Interface mutations in a minibinder against a Rhizobium DUF982 domain-containing protein

A phenylalanine on an exposed β-strand marked the binding site on the target, a DUF982 domain-containing protein from Rhizobium. A 74-residue minibinder was modelled with nonpolar side chains gathered around this ring. All structures and binding outcomes described here were computed, and none was measured.

Target sequence: MALDLFNAPIFAQRKHFIQEIVGLDDVFDFLDEWPTSKRDLTYETVVKVVREAACRERPIAVAAERFRQFLKSHEQFVSVEDVPARFQQLSGGNLGGT

Starting binder sequence: SALDSRAIQVSDNGVRVIVNGETFEIPTPAGYVAEIVEADPPRRARERRVLVPVPDENGRRVLVRITIRFRPAQ

The ring was that of target F17, met by binder F24, I26 and V50. Binder R49 and L51 formed backbone hydrogen bonds with target E20 and I18, respectively, pairing strand with strand, and the L51 side chain lay against target F11, I18 and F87. Salt bridges joined binder R46, R48 and R65 to target D29, E33 and E20, in that order. Each candidate was made by mutating the best binder so far, called the reference, and was compared with it.

Candidate 1. Predicted binding after R46V+V50I was worse than that of the reference, here the starting design. Valine at binder position 46 lost the salt bridge to target D29 and found no lasting contact in its place. The larger I50 kept target F17 and also reached Q19. Loss of the charge pair was a plausible cause, although the mutations were not separated. Neither was kept.

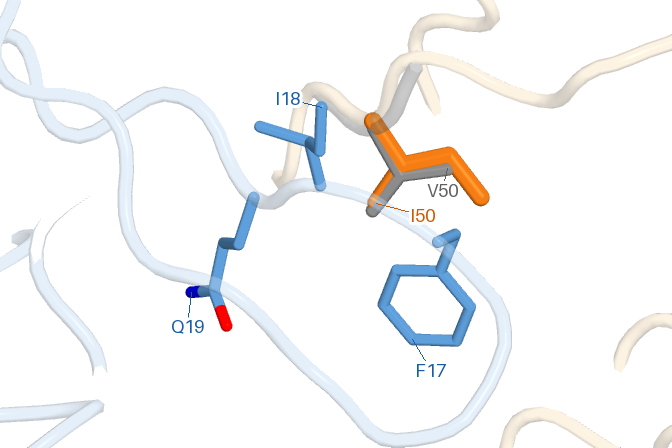
V50I beside target F17, I18 and Q19, with the old side chain in gray, the new one in orange and target residues in blue. Each close-up shows one of several predicted models, with close polar atoms joined by dashes; the description keeps to bonds found in a majority of the models.

Candidate 2. P27E+L51W on the binder brought computed binding down, and the complex could not be placed reliably. Binder P27 had grazed target E33, so glutamate there may have set like charges together. Tryptophan may also have been too bulky for the space that L51 occupied among target F11, I18 and F87. The reference stood.

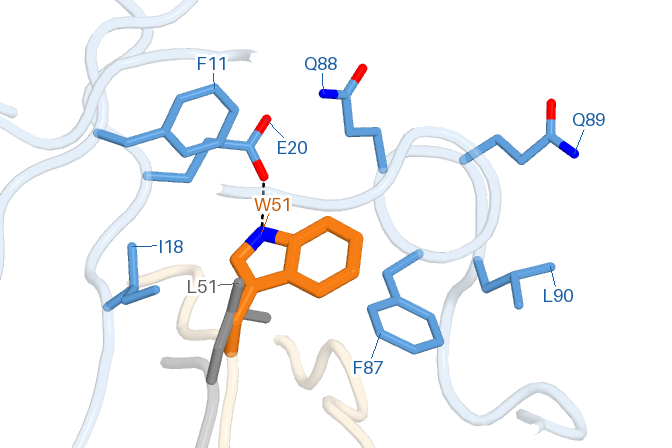
L51W with target F11, I18, E20 and F87 through L90.

Candidate 3. Following V10E+D12P, the binder was predicted to bind more weakly, and the pair was dropped. Neither position held a lasting contact with the target before or after, yet binder F24 lost its packing against target H16 and F17. A charge in the first strand or a proline in the adjoining loop may have disturbed the binder's fold and so altered the interface from a distance.

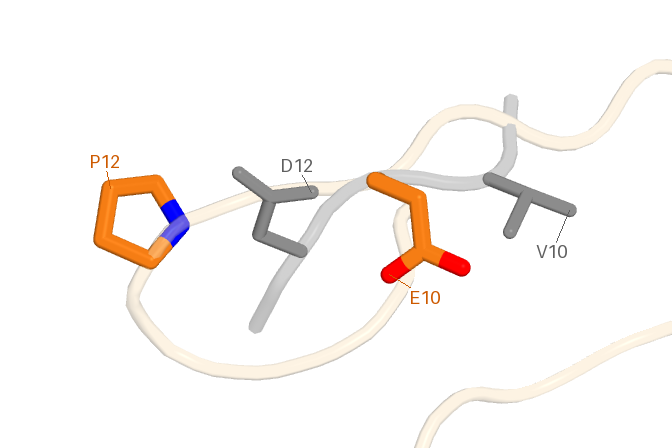
V10E+D12P, with no target residue near enough to be drawn.

Candidate 4. Given D40L+L63F, the binder was expected to bind far worse, and no dependable arrangement of the complex emerged. Binder D40 had sat in a loop without a regular target partner, whereas L63 had rested on target P84 and F87 and made a backbone hydrogen bond to R86. A rigid ring could have crowded that target loop, but harm from D40L could not be excluded. Both were discarded.

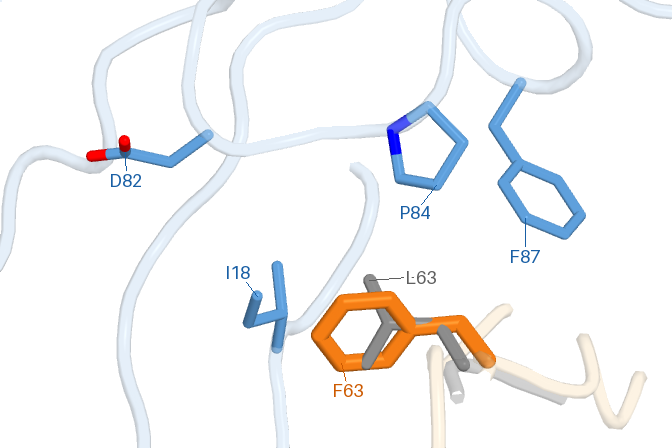
L63F near target I18, D82, P84 and F87.

Candidate 5. The modelled effect of R44E was to reduce binding, so it was not retained. Neither arginine nor glutamate at this binder loop position engaged the target consistently, and the contacts did not explain the result. Longer-range repulsion from acidic target residues such as D26 and D29 was one possibility.

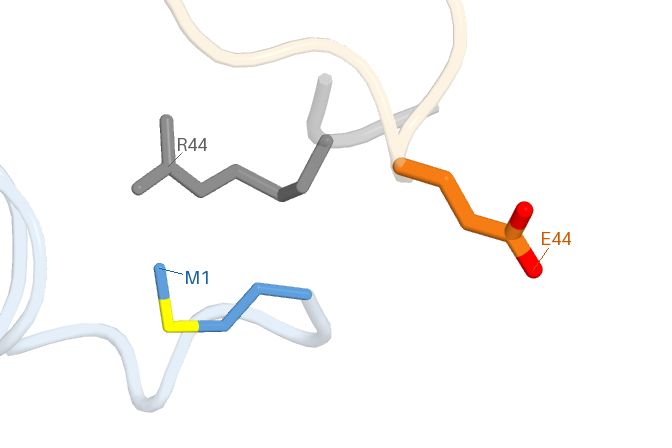
R44E near target M1, with the old binder laid onto the new pose.

Candidate 6. The L51D+L63F mutant was predicted to bind far less avidly than the reference and was set aside. Its position on the target was uncertain. Aspartate at binder position 51 would have faced the nonpolar target residues F11, I18 and F87, where a carboxylate would shed water with no countercharge to compensate. L63F had now appeared in two large losses, however, so the aspartate could not be blamed alone.

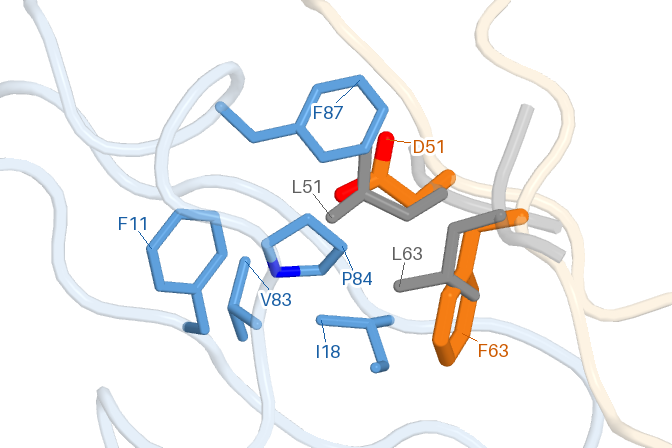
L51D+L63F laid onto the earlier design's pose, with target F11, I18, V83, P84 and F87.

Candidate 7. Computed binding after R43Y+L51F was far better than that of the reference. Binder R43 had lacked a stable partner, but Y43 lay against target V22 and L90. F51 preserved the leucine's packing and its backbone hydrogen bond to target I18, and extended to target V83. Both rings plausibly buried more nonpolar surface, although their shares were not resolved. As the binder shifted, its R48 and R49 gained salt bridges to target D29 and E20, respectively, and its P27 met target F17. In exchange, binder F24, R46 and L63 lost their respective interactions with target F17, D29 and F87. This candidate became the reference.

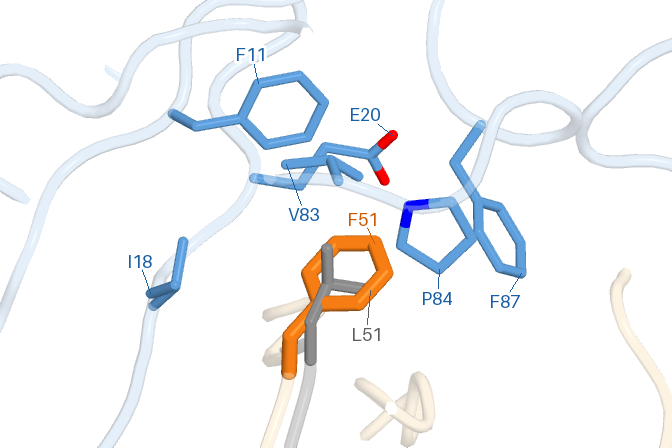
L51F among target F11, I18, E20, V83, P84 and F87.

Candidate 8. R65Q on the binder sent predicted binding down against the new reference. Glutamine still leaned on target F87 but, being neutral, could not keep the salt bridge to target E20. The binder also moved: its Y43 left target L90, its P27 traded target F17 for E33, and its F24 and P29 met target F17 and D29, respectively. The charge pair appeared useful in this reference, though the rearrangement may also have mattered. R65 was retained.

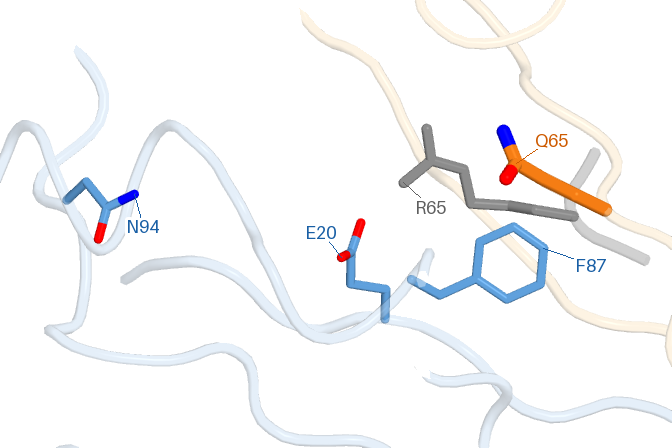
R65Q with target E20, F87 and N94.

Candidate 9. Following A45P, the binder was expected to bind far more weakly, and its placement became unreliable. Binder A45 had only brushed target L3 and D25, so there was little direct contact to lose. Proline restricts the backbone and removes an amide hydrogen, and it may have distorted the loop leading from binder Y43 into the pairing strand. Alanine stayed.

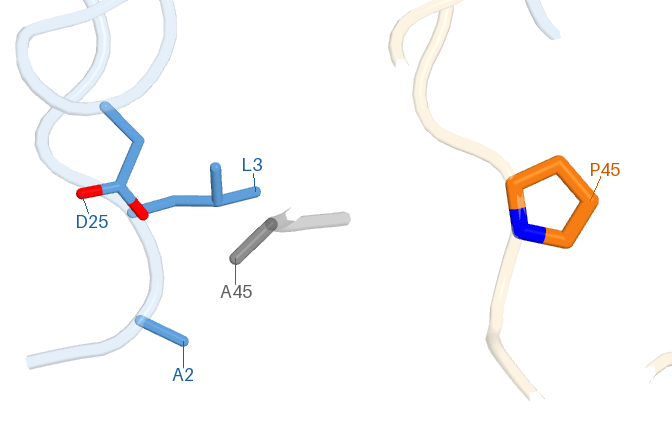
A45P laid onto the earlier design's pose, near target A2, L3 and D25.

Candidate 10. Given E47F, the binder was predicted to bind better, and the mutation was carried forward. Old and new side chains alike only skimmed target D26, so direct packing did not account for the gain. Removing a negative charge near that aspartate may have eased repulsion. In the shifted pose, binder E22, F24 and P27 lay against target H16, F17 and E33, respectively, while P27 left target F17 and Y43 lost its hold on target V22 and L90.

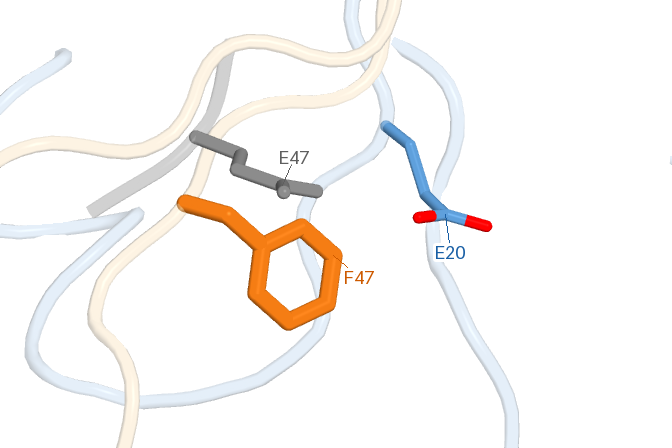
E47F shown with target E20.

Candidate 11. What E22L+V50I did to computed binding was to reduce it. The pose moved, but binder position 22 still met target H16, and position 50 still met target F17 and Q19, leaving no clear explanation in the contacts. V50I had now featured in two weaker candidates, which suggested a preference for valine without establishing it. The reference was unchanged.

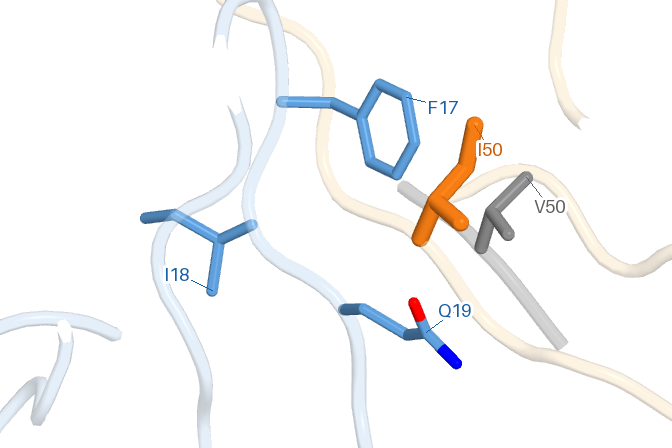
V50I against target F17, I18 and Q19.

Candidate 12. The R48K+L63G mutant was expected to bind less avidly than the reference and was not adopted. Lysine reproduced the arginine's interactions, including the salt bridge to target E33, packing against Q19 and proximity to the like-charged R14. Binder L63 had made glancing contact with target I18, D82, V83, F87 and Q88, of which glycine kept only F87. As the pose changed, binder Y43 gained target A2 and L5, and target F87 gained binder P53 but lost binder R65. Glycine may have loosened its strand, although a cost from lysine remained possible.

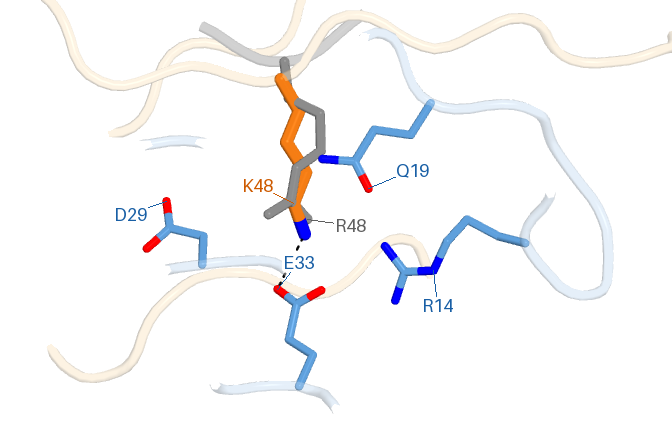
R48K with target R14, Q19, D29 and E33.

Candidate 13. Predicted binding after R60E+R61E was on par with that of the reference, which was kept. These residues of the binder's sixth strand had no persistent target contact in either form, which probably explained why reversing both charges mattered so little.

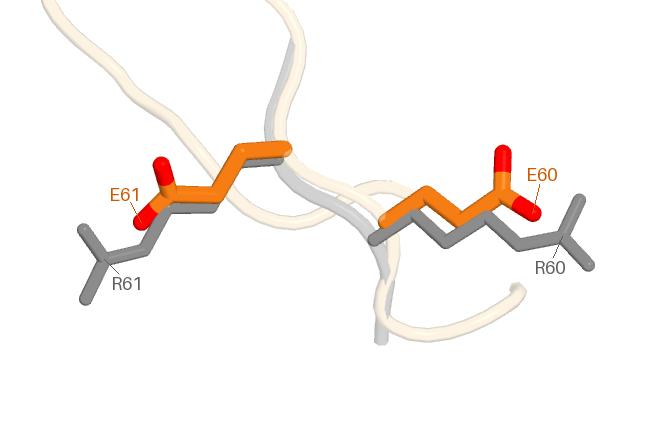
R60E+R61E, with the old binder laid onto the new pose and no target residue close enough to be drawn.

Candidate 14. I26V+F51L on the binder took modelled binding sharply down, and both mutations were rejected. The shorter V26 still touched target F17. Leucine at binder position 51 kept target F11, I18 and F87 and the backbone hydrogen bond, but no longer reached V83, and the pose shifted. Together with candidate 7, this suggested that phenylalanine filled the patch better, though thinner packing at position 26 could have contributed.

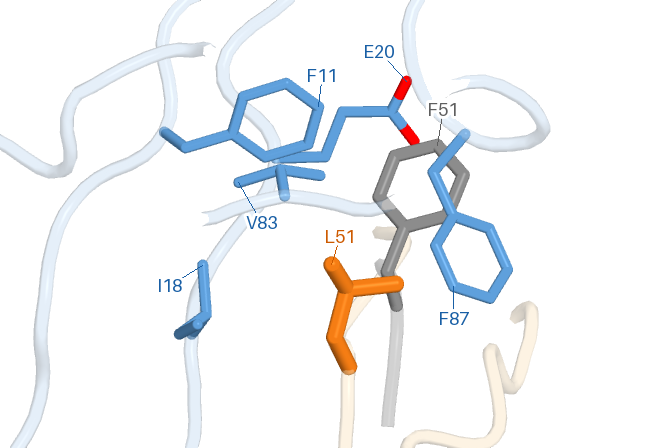
F51L among target F11, I18, E20, V83 and F87.

Candidate 15. Following R60Y+R61N, the binder was predicted to bind about as strongly as before, and the reference stood. The pose shifted, but neither new side chain settled on the target. As in candidate 13, these positions seemed largely indifferent to side-chain chemistry.

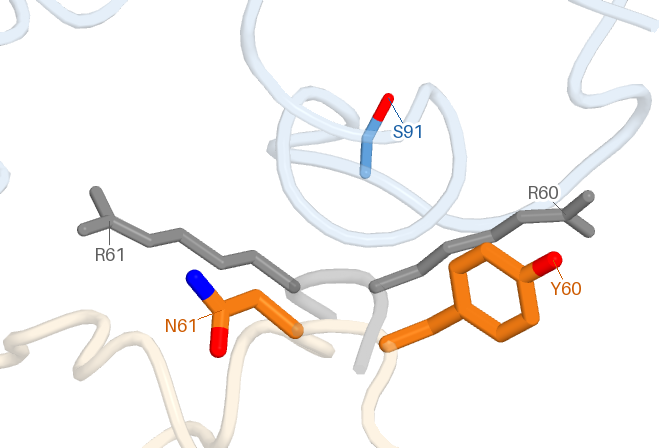
R60Y+R61N shown with target S91.

Candidate 16. Given R44T+R65A, the binder was expected to bind better, and both mutations were kept. T44 lightly touched target M1, where arginine had made no lasting contact, and A65 maintained the packing against target F87. In this reference binder R65 no longer bridged to target E20, which may explain why it could be replaced here but not in candidate 8. The pose adjusted so that binder Y43 lay against target L5 and L90 and hydrogen-bonded to the backbone of target S91. The gain may therefore have been indirect, and it could not be assigned to either mutation alone.

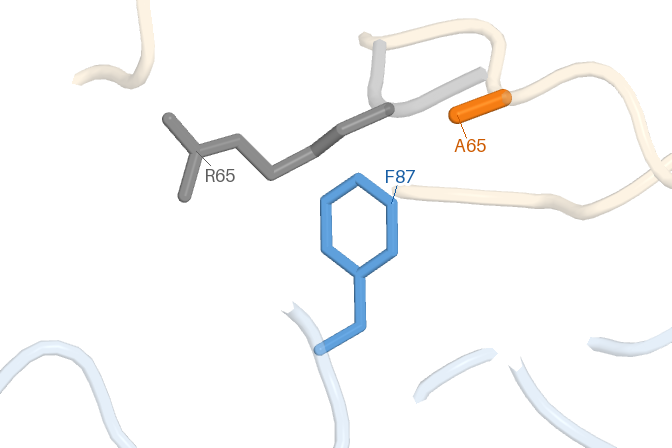
R65A beside target F87.

The best design was candidate 16, which carried R43Y+R44T+E47F+L51F+R65A. Its interface was modelled with confidence, and its predicted binding was far better than that of the starting design.

Final binder sequence: SALDSRAIQVSDNGVRVIVNGETFEIPTPAGYVAEIVEADPPYTARFRRVFVPVPDENGRRVLVAITIRFRPAQ

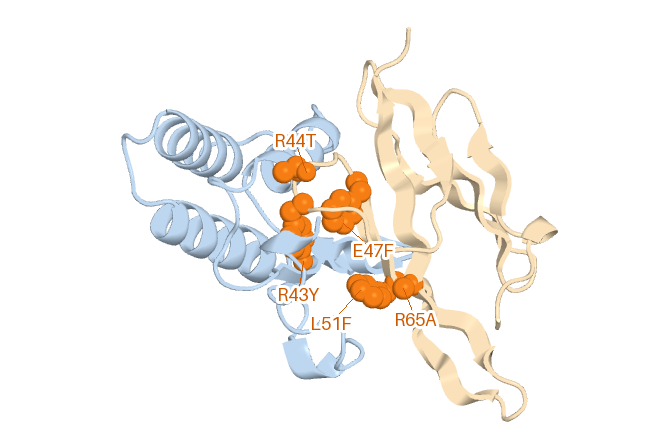
The whole final complex, with the target in pale blue, the binder in pale orange and side chains that differ from the start as orange spheres.

The predictions favored a binder strand paired with target I18 and E20 through the backbone of positions 51 and 49. Phenylalanine appeared best at position 51, against target F11, I18, V83, P84 and F87, while nonpolar F24, I26 and V50 on the binder enclosed target F17. Tyrosine at position 43 offered both a ring for target L5, V22, L90 and L95 and a hydrogen bond to the S91 backbone. Arginines at 46, 48 and 49 complemented target D29, E33 and E20, and phenylalanine was preferred to glutamate at 47. Leucine at 63 and, in the final setting, alanine at 65 covered the target loop around P84 and F87, whereas positions 60 and 61 tolerated the changes tried.

Single mutations argued against proline at binder position 45, glutamate at 44, and glutamine at 65 while arginine there bridged to target E20. Less certainly, because the mutations came in pairs, the predictions disfavored tryptophan or aspartate at 51, phenylalanine or glycine at 63, isoleucine at 50, and the combination of a charge at 10 with a proline at 12.